Q: The target is the manganese transport regulator from Bacillaceae: MASPSEEKYLEEIYYAVLKNGYTSVTEMAISLNVSVSSVTKMVQKLSKEGYLYYKRYEKIRMTEKGLLKGETLAYNHQILEEFFHLIELDKDQIPQEVANIEYHISGNAVSKIRDFISKEKYEVN

The starting nanobody, numbered sequentially like the target, is: QVQLQESGGGLVQAGGSLRLSCAASGSLTNLKAMGWYRQAPGKQRELVAAILTLGVKKYANSVKGRFTISRDNAANTVYLQMNSLKPEDTAVYYCNVELYAGGLHSENYWGQGTQVTVSS

Predicted structure:
Amino acid sequence: MASPSEEKYLEEIYYAVLKNGYTSVTEMAISLNVSVSSVTKMVQKLSKEGYLYYKRYEKIRMTEKGLLKGETLAYNHQILEEFFHLIELDKDQIPQEVANIEYHISGNAVSKIRDFISKEKYEVN
Amino acid sequence: QVQLQESGGGLVQAGGSLRLSCAASGSLTNLKAMGWYRQAPGKQRELVAAILTLGVKKYANSVKGRFTISRDNAANTVYLQMNSLKPEDTAVYYCNVELYAGGLHSENYWGQGTQVTVSS
């Protein structure tokens, strides 16, 4: 349903909302390194799709649908990061490698990776 | 927003054991890792051990087989069991909590540090 670009915004908004209860267009523009106009257009779209509460010039908050989606995306991020640690990818590269794939991998594939991690009691360097 | 309290350091003879504890309080939403770093005089702070949210454990090569990290999730407390201690393990040991902060960013919180001194 949500596109990779939409998911990137939703995950970033989710972390900010968990920390502060809300966020802003300006904060998201900085965090995502995009223009304020791009953020405004995307948050209006996400609000229309039922993920956000947003009115122009006001703070951004998440709906229940938005929070559930953000929670799923954040959990998938954790799973992929731990997987790359488990297979001993160079630690400096792990954040970027997760970022490269996390919005393009299916929930089923991530679930299988989680199951693999849980079965293996690993100690890595 | 996260506060860390270390304990368990001290002076021990080579071959001895110590157990470090670190209790975390505050908001641990989006926890990435809990663990231990150390810094000897004149050296850079280095990872000793970490435990990730799903239970994957990481160790520095120099401590593997001698140190064991564990976590009590109910108490938000991480432990480092240090066995077969060597003079080279002498350092200030810092508890670390790492939280996801979006994008490629994380937030790191540090304890005050606890001195471990291993005499020959």

A: Every structure and outcome here is a computed prediction, not a laboratory measurement.

Q: Which way does alanine in place of the binder's Leu52 shift affinity?

A: Sharply downward, by prediction. Leu52, in CDR2, rests against the target's Glu82 and His85. With alanine, no reliable binding arrangement emerges, probably because a methyl group cannot fill that space.

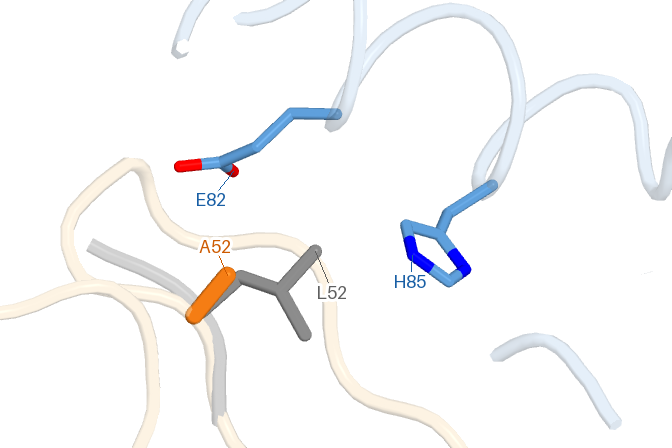
Alanine in place of Leu52, overlaid on the baseline pose near Glu82 and His85, with the old side chain gray, the new orange and target residues blue. Here and below, any dashes link polar atoms that lie close in one sampled model; a bond that most other predictions lack is treated as absent in the text.

Q: Is asparagine in place of Val56 worth making?

A: Probably not; binding is predicted to fall steeply. This CDR2 valine only grazes the target's Glu82, Ile117, Tyr122 and Val124, yet the substitution leaves the complex uncertain. A polar amide may suit these partly hydrophobic surroundings poorly.

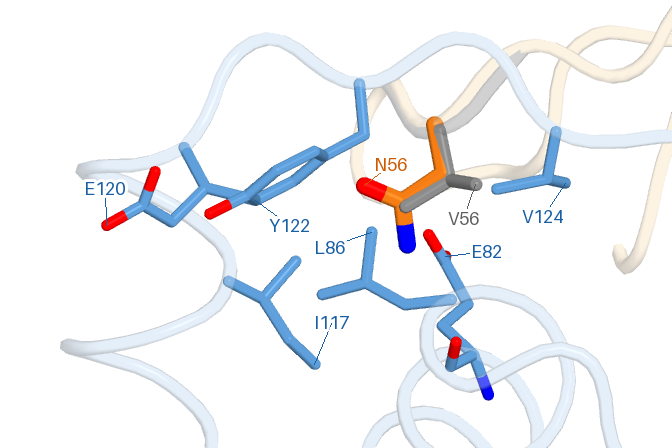
Asparagine in place of Val56, overlaid on the baseline pose near the target's Glu82, Ile117, Tyr122 and Val124.

Q: Would asparagine in place of Gly102 make a stronger or weaker candidate?

A: Weaker, the prediction suggests. Gly102, in CDR3, brushes the target's Glu12 and Tyr15, while the asparagine design has no dependable placement. The loop may need glycine's small size or flexibility.

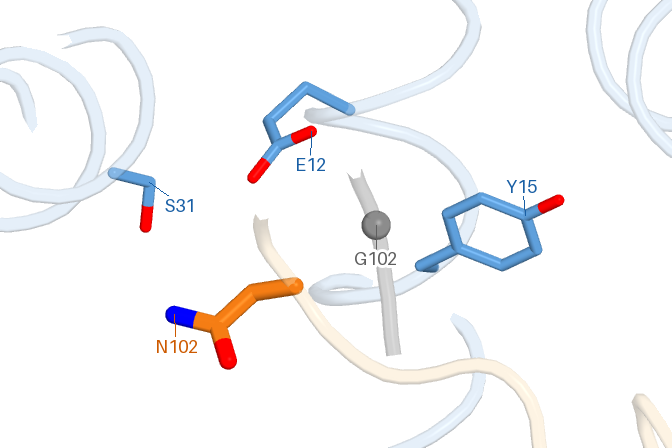
Asparagine in place of Gly102, overlaid on the baseline pose near the target's Glu12 and Tyr15.

Q: Should I worry about alanine in place of Leu104?

A: No, predicted binding is about the same. This CDR3 position loses its packing against the target's Pro95, while the binder's Val56 gains contact with target Leu86. The leucine seems dispensable, but the starting design remains the baseline.

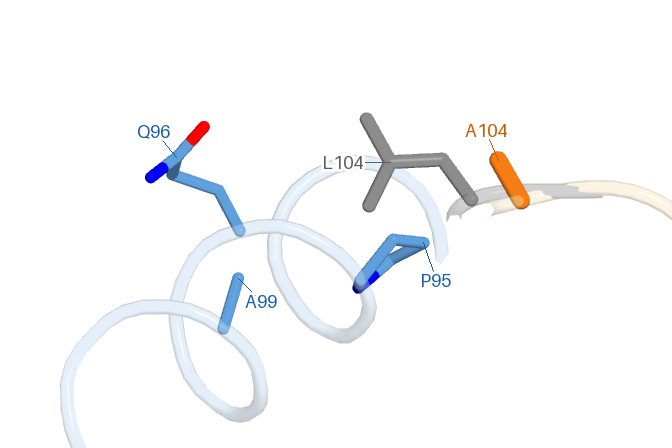
Alanine in place of Leu104, near the target's Pro95, Gln96 and Ala99.

Q: Suppose proline goes in place of Leu104. Is that an upgrade?

A: No, a predicted downgrade, with no convincing pose. Since alanine is tolerated, losing the contact with target Pro95 hardly explains it. More likely, proline's ring constrains the CDR3 backbone unfavorably.

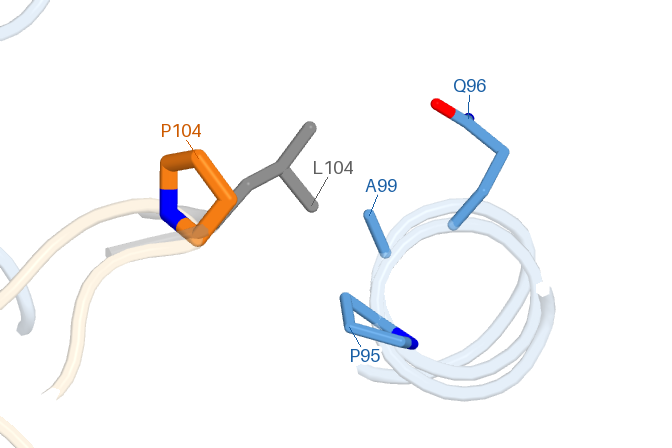
Proline in place of Leu104, near the target's Pro95, Gln96 and Ala99.

Q: In which direction does isoleucine in place of Thr29 move affinity?

A: Upward; predicted affinity rises. The CDR1 threonine scarcely reaches the target's Leu18, whereas isoleucine packs against it. A larger, nonpolar side chain plausibly makes a better partner for leucine. This design becomes the baseline.

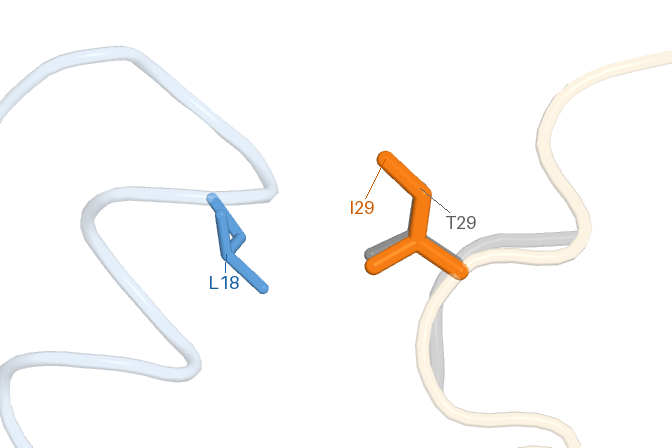
Isoleucine in place of Thr29, beside the target's Leu18.

Q: Is there a case for serine in place of Leu54?

A: Probably not; a large loss of binding is predicted. Leu54, in CDR2, lies against the target's Ile79 and Glu82, and its backbone hydrogen-bonds to Glu82. The serine design finds no trustworthy pose. Serine could still offer that backbone bond, so lost hydrophobic bulk is the likelier cause.

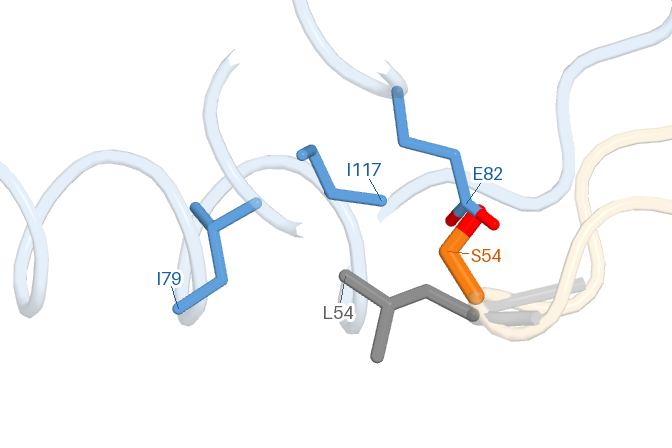
Serine in place of Leu54, overlaid on the baseline pose near the target's Ile79, Glu82 and Ile117.

Q: Does aspartate in place of Leu52 strengthen or weaken the candidate?

A: It weakens predicted binding greatly. Leucine's packing on target Glu82 and His85 gives way to an unresolved interface. Like alanine, aspartate lacks leucine's nonpolar bulk, and its charge may also repel Glu82.

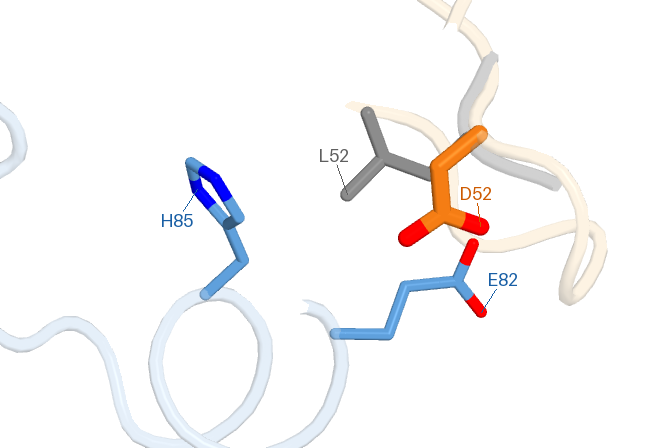
Aspartate in place of Leu52, overlaid on the baseline pose near the target's Glu82 and His85.

Q: Might leucine in place of Gly55 harm binding?

A: Yes, binding is predicted to worsen severely. This CDR2 glycine makes only glancing contact with the target's Glu82, but with leucine the binder cannot be placed reliably. The turn may lack room for a side chain, or need a backbone shape that favors glycine.

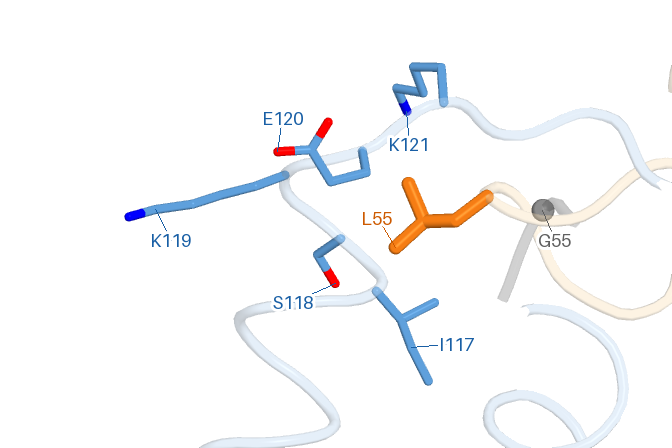
Leucine in place of Gly55, overlaid on the baseline pose near the target's Ile117 through Lys121.

Q: Would serine in place of Gly103 be an upgrade?

A: Yes, a large predicted upgrade, and the new baseline. This CDR3 position keeps its backbone hydrogen bond to the target's Glu12, adds another to His77, and now reaches Glu12 through its hydroxyl too. The binder's Leu31 and Leu54 gain contacts with target Gln78, while Leu104 leaves target Pro95. A small donor facing a carboxylate plausibly helps anchor the loop.

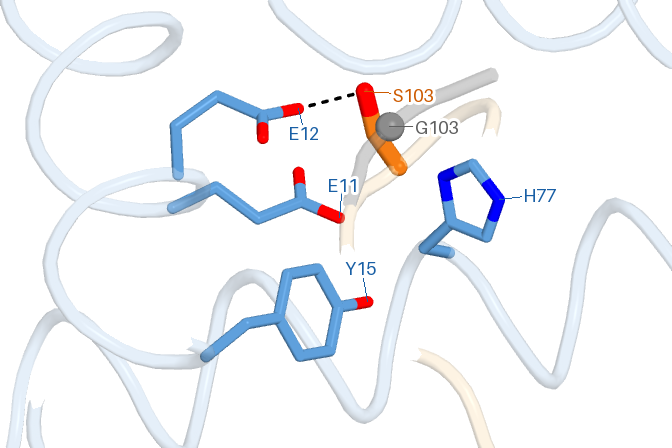
Serine in place of Gly103, near the target's Glu11, Glu12, Tyr15 and His77.

Q: How does arginine in place of His105 shift affinity?

A: In neither direction; predicted affinity is essentially unchanged. The CDR3 histidine has no consistent partner, while arginine forms a salt bridge with the target's Glu12 and a hydrogen bond with its Ser31. These contacts bring no evident benefit, and the baseline stays.

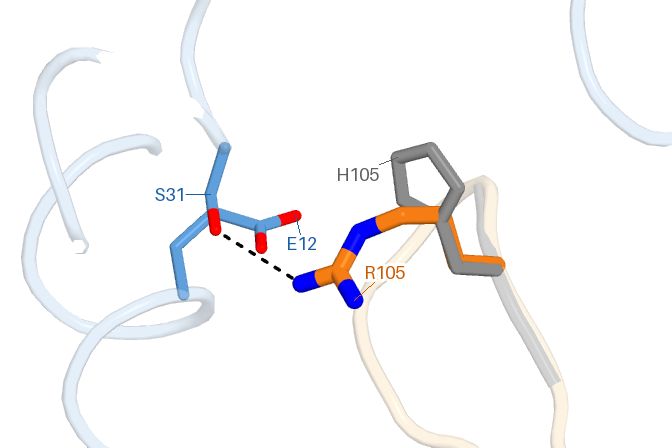
Arginine in place of His105, near the target's Glu12 and Ser31.

Q: Is isoleucine in place of Leu52 worthwhile?

A: Probably not; binding is predicted to fall. Isoleucine still packs on the target's His85, but no longer on Glu82. The binder's Thr53 and Leu31 lose backbone hydrogen bonds to target Glu82 and Gln78 respectively, though Leu104 regains target Pro95. The loss is milder than with alanine or aspartate, suggesting that nonpolar bulk helps and leucine's shape fits best.

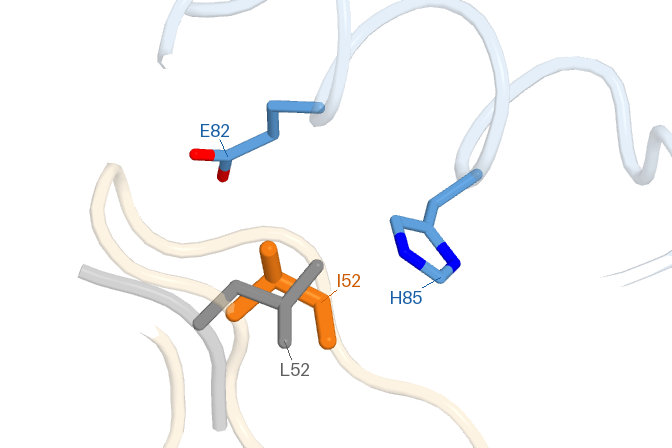
Isoleucine in place of Leu52, beside the target's Glu82 and His85.

Q: Is the candidate stronger or weaker with arginine in place of Lys57?

A: Neither; it is predicted to be equivalent. This CDR2 position keeps its packing on the target's Glu123 and its backbone pairing with Val124. It adds pairing with target Tyr122, but approaches the like-charged Lys121. Elsewhere, gains and losses may cancel: the binder's Asn30 bonds to target Gln78, for example, while Ile29 leaves target Leu18.

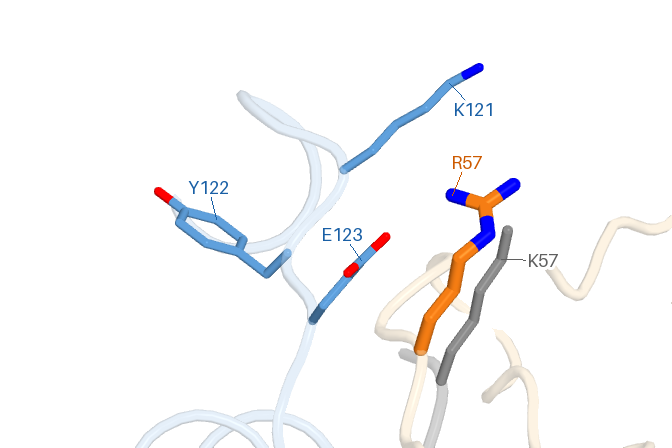
Arginine in place of Lys57, near the target's Lys121, Tyr122 and Glu123.

Q: Should glutamate in place of Lys57 concern me?

A: No, it seems to leave predicted binding alone. The contacts with target Glu123 and Val124 disappear, while the binder's Leu104 regains target Pro95. With either charge tolerated, position 57 appears to contribute little. The baseline keeps lysine.

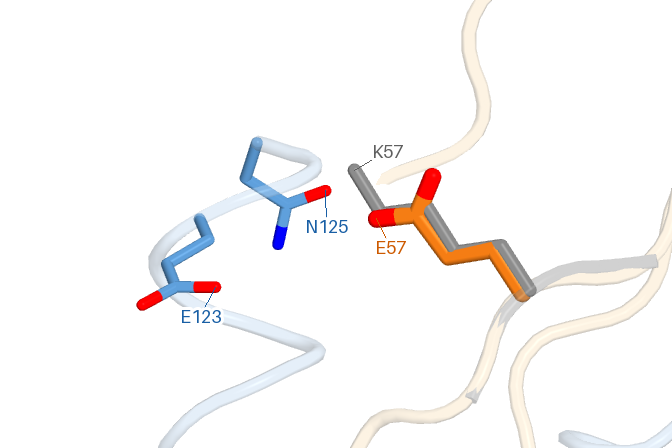
Glutamate in place of Lys57, near the target's Glu123 and Asn125.

Q: Suppose arginine goes in place of Lys58. Is that an improvement?

A: Yes, a predicted upgrade, and it is carried forward. The CDR2 lysine hydrogen-bonds to the target's His85 and packs on His85 and Asn125. Arginine keeps the hydrogen bond, packs on target Glu88 instead, and bonds to the backbone of Leu89. Its broad guanidinium group probably helps bridge these sites. Other contacts shift too: the binder's Lys64 gains a salt bridge to target Glu88, while Ser103 loses its bond to target His77.

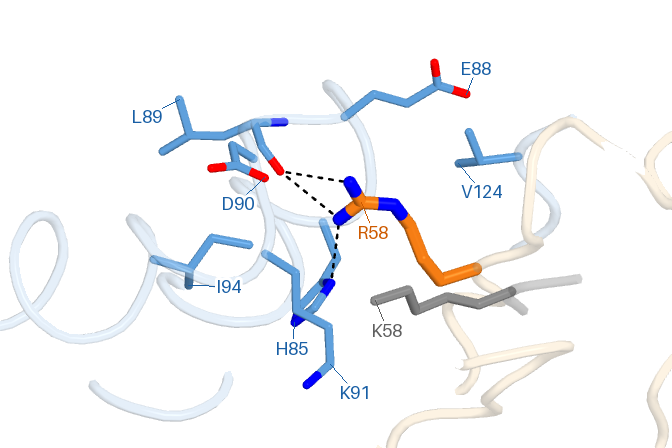
Arginine in place of Lys58, near the target's His85, Glu88 and Leu89.

Q: Which design is best overall?

A: The one combining Ile29, Ser103 and Arg58, which has a confidently modelled interface and is predicted to bind far better than the start: QVQLQESGGGLVQAGGSLRLSCAASGSLINLKAMGWYRQAPGKQRELVAAILTLGVKRYANSVKGRFTISRDNAANTVYLQMNSLKPEDTAVYYCNVELYAGSLHSENYWGQGTQVTVSS

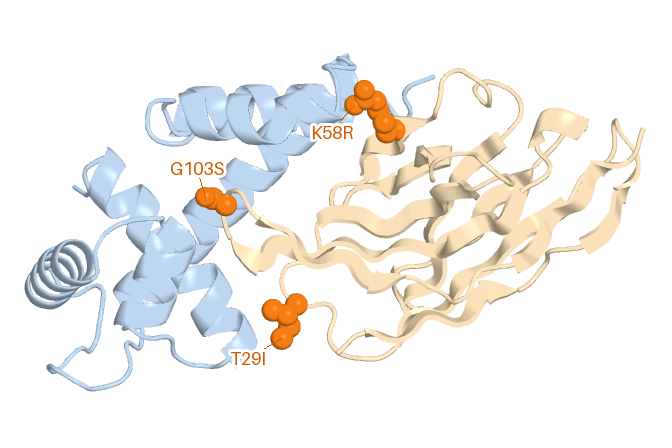
The whole final complex, with the target pale blue, the binder pale orange and the substituted side chains as orange spheres.

Q: What does this target want from a binder?

A: The predictions favor a CDR2 fitted closely around the target's Ile79, Glu82 and His85: leucines at binder positions 52 and 54, glycine at 55, valine at 56 and arginine at 58. They also favor hydrophobic isoleucine at 29 against target Leu18, glycine at 102, and serine's small hydroxyl at 103 facing target Glu12.

The binder's Tyr100 packs on target Tyr15, His77 and Gln78, and its Lys32 and Glu107 form salt bridges with target Glu81 and Lys19 respectively, though no substitution tests their importance.

Positions 57, 104 and 105 look more forgiving. The predictions argue against small or polar replacements for the CDR2 leucines, isoleucine at 52, asparagine at 56 or 102, bulk at 55 and proline at 104.